# A nanobody interface with an anticodon-binding domain protein

The target was an aminoacyl-tRNA synthetase class I anticodon-binding domain-containing protein from Actinomycetota.

Target sequence: MVLLGEAPEMLAFLFTAGDAVVIEEDARATLKEGAADVLDAAIGALEPLEDFSAEPIQAALREAIVDGLGVKPRLAFGPLRVAVSGRRISPPLFESMEILGRESSLGRLRALRASL

Starting nanobody, numbered sequentially: EVQLVESGGGTVQPGGSLRLSCEVSGTNFRILIMGWDRQAPGKQRELVATILLGGYKIYADSVKGRFAISRDKDKNTVYLEMNNLKPEDTAVYYCDVFWRNTRTGRRHRSWGQGTQVTVSS

Predicted structure:
Amino acid sequence: MVLLGEAPEMLAFLFTAGDAVVIEEDARATLKEGAADVLDAAIGALEPLEDFSAEPIQAALREAIVDGLGVKPRLAFGPLRVAVSGRRISPPLFESMEILGRESSLGRLRALRASL
Amino acid sequence: EVQLVESGGGTVQPGGSLRLSCEVSGTNFRILIMGWDRQAPGKQRELVATILLGGYKIYADSVKGRFAISRDKDKNTVYLEMNNLKPEDTAVYYCDVFWRNTRTGRRHRSWGQGTQVTVSS
Repeated sequence: MVLLGEAPEMLAFLFTAGDAVVIEEDARATLKEGAADVLDAAIGALEPLEDFSAEPIQAALREAIVDGLGVKPRLAFGPLRVAVSGRRISPPLFESMEILGRESSLGRLRALRASL
Repeated sequence: EVQLVESGGGTVQPGGSLRLSCEVSGTNFRILIMGWDRQAPGKQRELVATILLGGYKIYADSVKGRFAISRDKDKNTVYLEMNNLKPEDTAVYYCDVFWRNTRTGRRHRSWGQGTQVTVSS
């Protein structure tokens, strides 16, 4: 294990196996009314998505959440960031999902959803 | 499968500069994360700098402002520009690559054999 202040912790979720990410309490506390709807919309949009790369992921999520649920863009992806990274602040969400891949990304979204 | 070839190490005086390169070659791979670790004698290996596939960069606090990571996507090559080098930067530097096998879908992490950087007066 390499100790570099906060850098290893910020990256750790990218190397965690499967959907085994631990959600920090301060991140969980940011989840508000409607987080379940956001997670459901994200899962529904990503399950059929064939090109699981950052730009198609972003487009699908914007359509499902921003357009489909009417959530303001700056508020749309918080629950997803919490699910995927376990943290309030993380590297860019959509490229992180591409790095993780479909199975891990969806598993993390479903795990958080199930806990709500 | 991938091969990682580091270059650019050497000996410099304090305050000097070096540029490390790491070229990734092989078949059936997509690079997800590239970066550099280092290990000084008697110390644990530590992350120095990382660049994600979208260009997001992360640095160790000890090198911020002095080191710059970049990459050439067309050549699958990552660079580390090291400026204002200090004796404490002396270490073996390892290319550190996280990649996906495009045939199997499995993710792998590979390190190069290392290149020595020595900063001494």

All structures and binding outcomes here were predicted, and none came from measurement.

## Hydrophobic contacts in CDR1 and CDR2

The first variant swapped L to F at position 32 in the binder's CDR1, and predicted binding was greatly reduced. L32 had rested against target I99, whereas the variant could not be placed reliably on the target. The rigid ring was probably a poor match for the space that leucine filled.

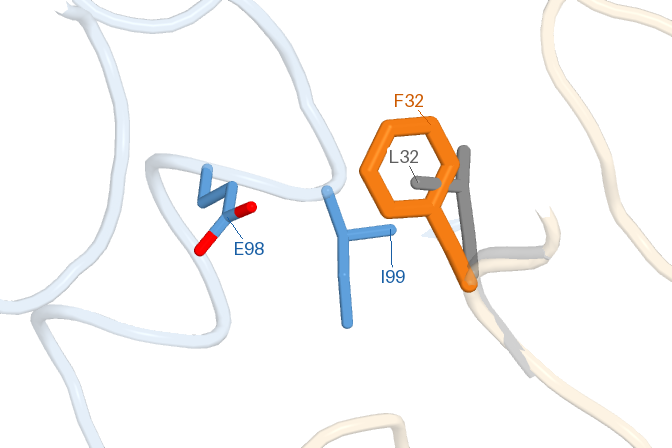
L to F at position 32 is shown with target E98 and I99, with the old side chain gray, the new one orange and target residues blue. Dashes in these pictures mark polar contacts in a single prediction; the description keeps to bonds found in a majority of the models.

With L to R at position 52 in CDR2, the modelled interface deteriorated sharply. L52 had nestled among target L14, P91, E95 and I99, and its replacement left no credible complex. Burying a charge in this largely nonpolar site may have cost more than E95 could repay.

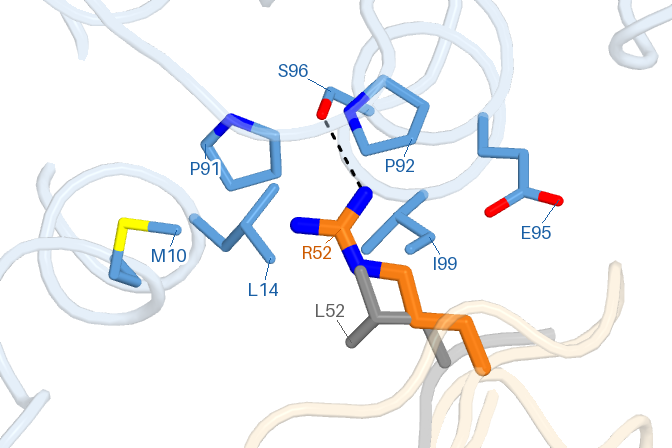
L to R at position 52 is shown among target L14, P91, E95 and I99.

The next variant combined I to Y at position 33 in CDR1, I to F at position 58 in CDR2 and R to P at position 107 in CDR3. Predicted binding fell steeply. I33 had touched target F15 and I99, I58 had touched target A7 and L11, and R107 had hydrogen-bonded to the target backbone at E98 and I99. No dependable arrangement emerged, and either aromatic bulk or the loss of arginine's donor groups could have been responsible.

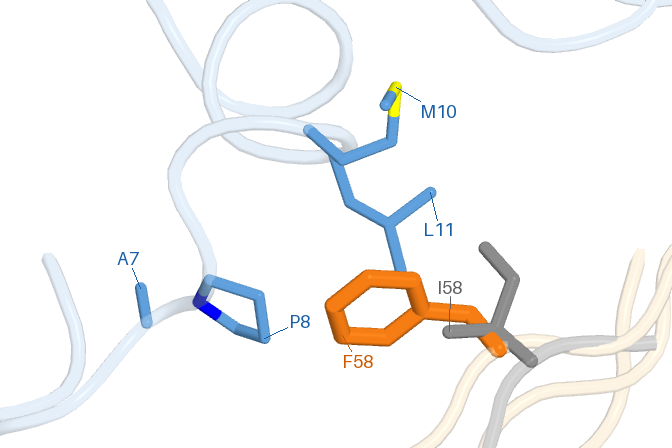
I to F at position 58 appears beside target A7, P8, M10 and L11.

## Around target E95 and E98

Swapping R to Q at position 30 in CDR1 improved the modelled interface. R30 had formed a salt bridge with target E98, which Q30 only grazed, and R107 also lost its bond to that residue's backbone. However, I33 gained contact with target L14, and the backbone of L53 hydrogen-bonded to target E95. Giving up the salt bridge may have let the loops settle more favorably. This variant became the parent sequence.

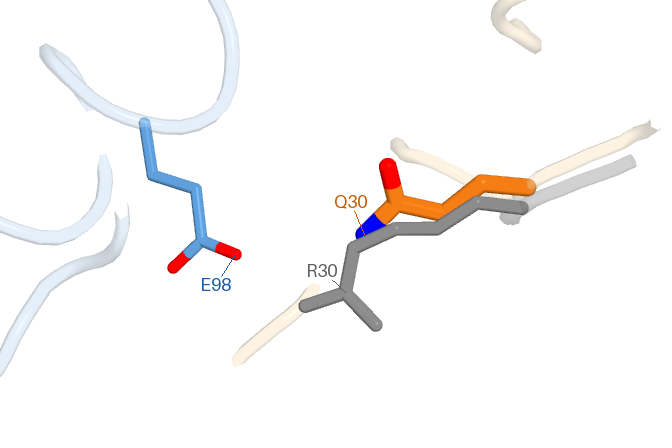
R to Q at position 30 is shown with target E98.

CDR2 then received G to L at position 54, Y to R at position 56 and I to V at position 58, which greatly reduced predicted binding. In the parent sequence, the G54 backbone had bonded to target E95, Y56 had lain against target P91 and P92, and I58 had met target L11. The variant had no well-defined placement. Crowding at position 54 or loss of aromatic packing on the prolines was plausible, but neither was isolated.

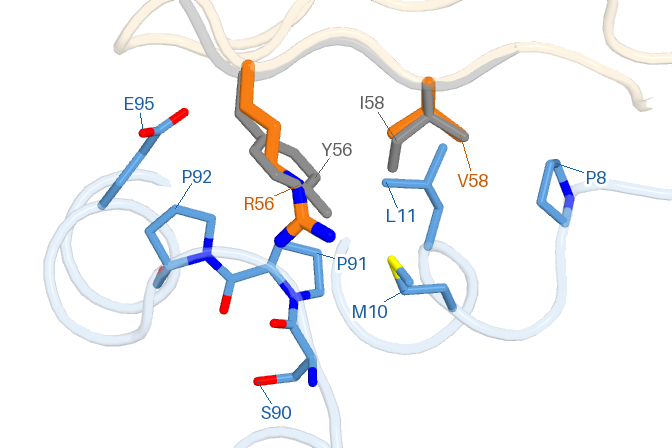
Y to R at position 56 and I to V at position 58 are overlaid on the parent sequence's pose, near target L11, P91 and P92.

On its own, G to S at position 54 also made the modelled interface deteriorate badly. Serine kept the backbone bond to target E95 and added a side-chain bond, but L52 lost target L14 and P91, and L53 lost target E98. Even a small side chain apparently disturbed neighboring packing that was worth more than the new hydrogen bond.

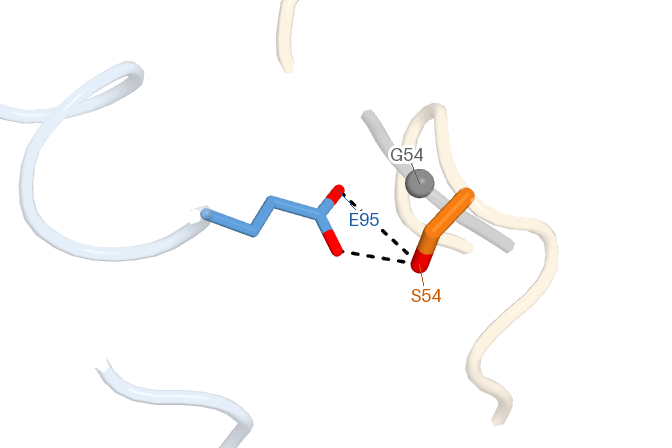
G to S at position 54 is drawn beside target E95.

## CDR3 and the target backbone

Another variant carried G to N at position 55 in CDR2, with R to I at position 107 and R to K at position 109 in CDR3. Predicted binding was much reduced. G55 had only brushed target E95, while R107 had bonded to the backbone of target I99 and R109 had leaned on target F15. The new complex was too uncertain to show which change mattered.

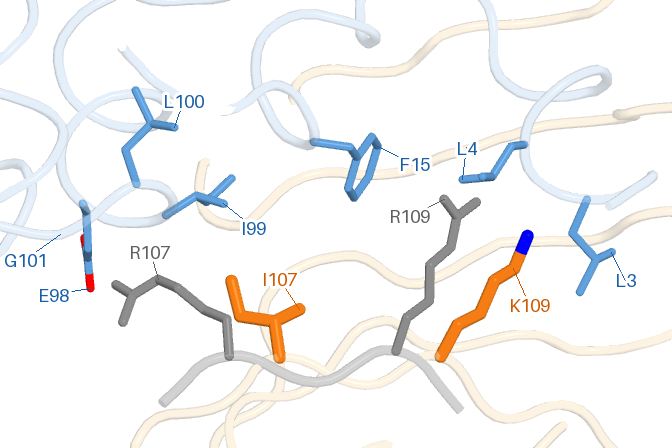
R to I at position 107 and R to K at position 109 appear with target F15, I99 and L100.

The single swap of R to L at position 107 was enough to reduce predicted binding severely, leaving no convincing bound arrangement. Leucine's side chain cannot donate the hydrogen bond that arginine had made to the backbone of target I99, which suggested that this position needed a polar tip.

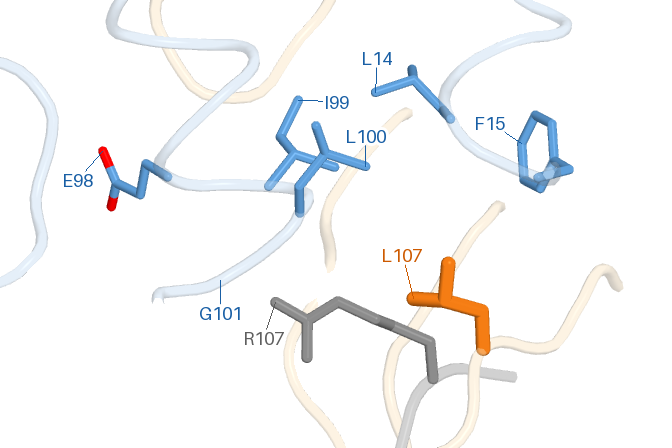
R to L at position 107 is shown near target E98, I99, L100 and G101.

After a swap of R to S at position 109, predicted binding was improved. Serine gave up arginine's contact with target F15, instead touching target M1 and bonding to its backbone. Binder Q30 gained a hydrogen bond to target E98, and R100 bonded to the target backbone at E98 and I99. These gains seemingly outweighed the loss of the L53 bond to target E95 and the F98 contact with target I99. The swap joined the parent sequence.

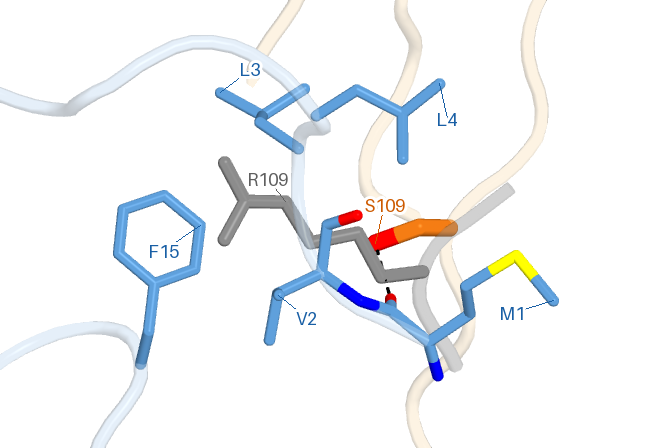
R to S at position 109 is shown with target M1, L3 and F15.

## The margins of the loops

A variant joined L to Y at position 32, G to S at position 55 and R to S at position 100 in CDR3, and the modelled interface deteriorated markedly. Y32 still touched target I99, but neither serine held a lasting contact, so the bonds made by R100 disappeared. L52 exchanged target L14, P91 and E95 for L11, while L53 picked up target E95. This hinted at a displaced CDR2, though no single swap could be blamed.

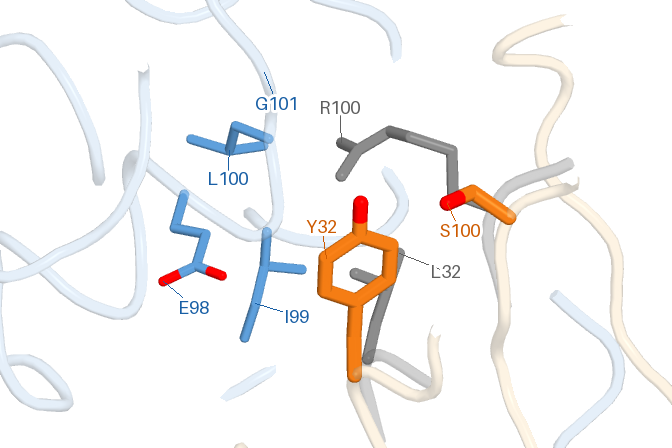
R to S at position 100 and L to Y at position 32 appear near target E98 and I99.

Predicted binding was reduced by N to D at position 101 in CDR3. Neither residue consistently touched the target, although Q30 lost its bond to target E98. The added negative charge may have been unfavorable near an acidic surface, but direct contacts did not explain the result.

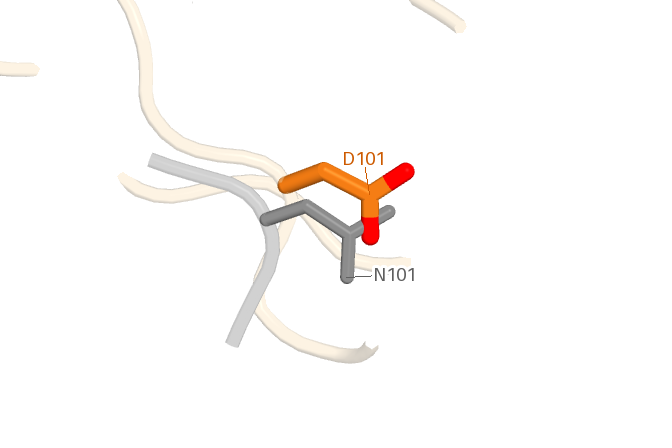
N to D at position 101 is shown with no target residue close enough to draw.

Changing G to T at position 55 caused a large deterioration in the modelled interface. Threonine, like glycine, scarcely reached target E95, yet L52 and G54 both lost their contacts with that glutamate as L53 gained one. Q30 also lost its bond to target E98. The turn may have depended on backbone angles that suit glycine and strain a branched residue.

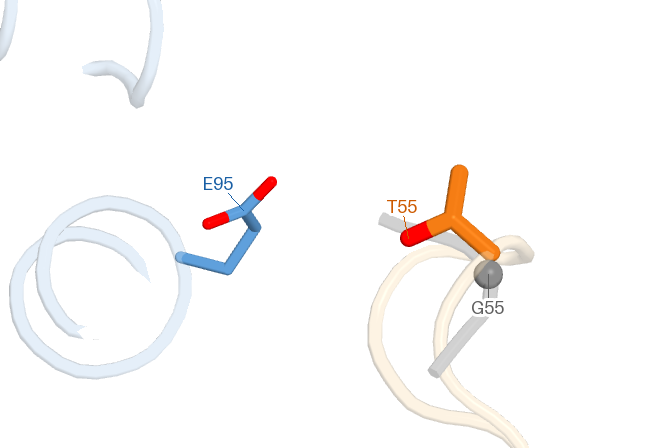
G to T at position 55 is drawn with target E95.

## Packing along the target helices

Next came I to V at position 58, R to L at position 100 and S to R at position 109, which together improved predicted binding. V58 touched target A7, M10 and L11, where isoleucine had reached only L11, and R109 returned to target F15 in place of serine's contacts with M1. Binder L100 made no stable contact, and the bonds from Q30 to target E98 and from R107 to the backbone of target L14 were lost. Broader nonpolar packing may have compensated, although the swaps could not be credited separately. All three entered the parent sequence.

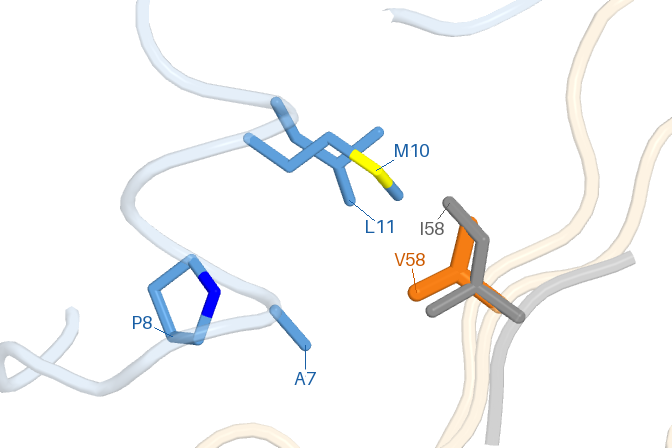
I to V at position 58 is shown against target A7, P8, M10 and L11.

With R to Y at position 109, the modelled interface deteriorated. Both side chains lay against target F15, so the contacts offered no explanation. Since serine had been favorable in an earlier background, lost charge alone seemed an unlikely cause.

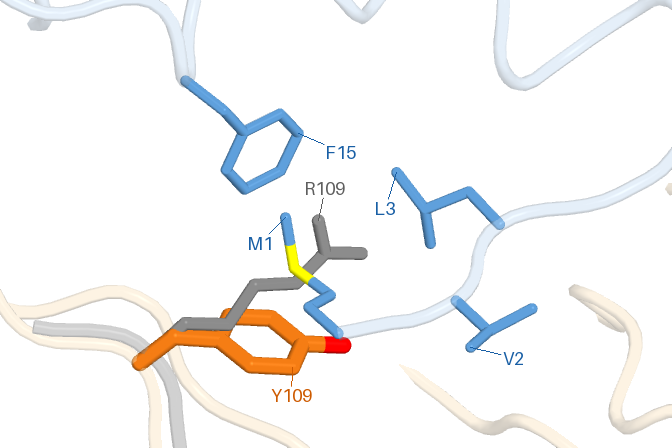
R to Y at position 109 appears with target M1, L3 and F15.

Shortening L to A at position 53 in CDR2 reduced predicted binding. Leucine had covered target E98 and I99, whereas alanine offered only a backbone bond to target E95. Framework L47 also lost target P8, and L52 lost target P91, suggesting that the larger side chain had helped seat the binder.

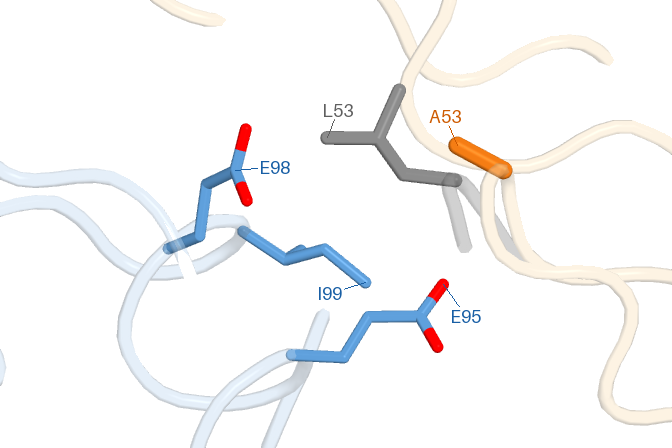
L to A at position 53 is shown with target E95, E98 and I99.

In CDR3, F to Y at position 98, R to W at position 107 and R to D at position 109 together reduced predicted binding drastically. F98 and R109 had contacted target F15, and R107 had bonded to the target backbone at I99 and L100. No trustworthy complex remained. Losing R107 might have sufficed, given the earlier leucine variant.

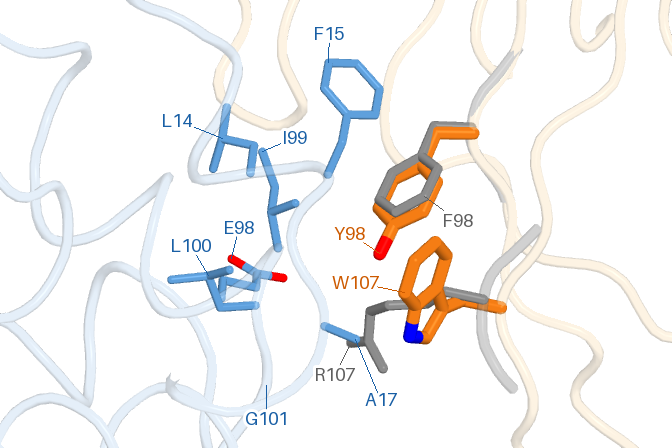
R to W at position 107 and F to Y at position 98 are overlaid on the parent sequence's pose, near target F15, I99 and L100.

## The whole interface

The best design retained R to Q at position 30, I to V at position 58 and R to L at position 100. Its interface was confidently modelled, and predicted binding was greatly improved over the start.

Final sequence: EVQLVESGGGTVQPGGSLRLSCEVSGTNFQILIMGWDRQAPGKQRELVATILLGGYKVYADSVKGRFAISRDKDKNTVYLEMNNLKPEDTAVYYCDVFWLNTRTGRRHRSWGQGTQVTVSS

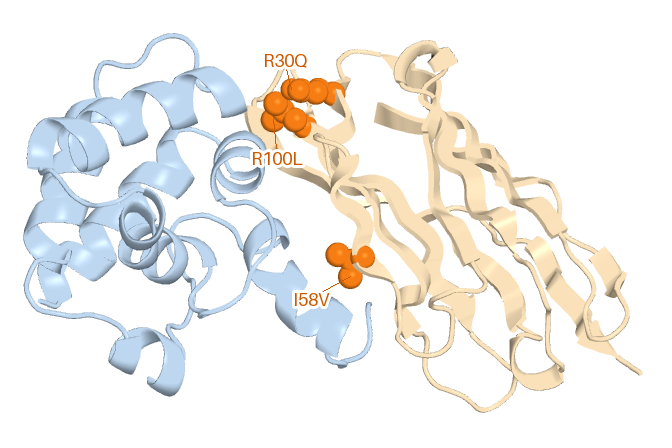
The final complex is shown with the target pale blue, the binder pale orange and side chains that differ from the start as orange spheres.

The predictions favored aliphatic side chains at binder positions 32, 33, 52 and 53 around target L14, F15 and I99, with T50 and V58 against target L11. Aromatic Y56 met target P91 and P92, while F98 and R109 shared target F15. Framework Q44, R45 and L47 extended the interface to target L3 and P8.

They also favored glycine at positions 54 and 55 beside target E95, arginine at 107 to reach the target backbone, and glutamine over arginine at 30. The swaps to avoid were a ring at 32, a charge at 52, a shortened side chain at 53, aspartate at 101, a nonpolar residue at 107 and tyrosine at 109. In these models, an added hydrogen bond did not make up for disturbed packing around binder L52.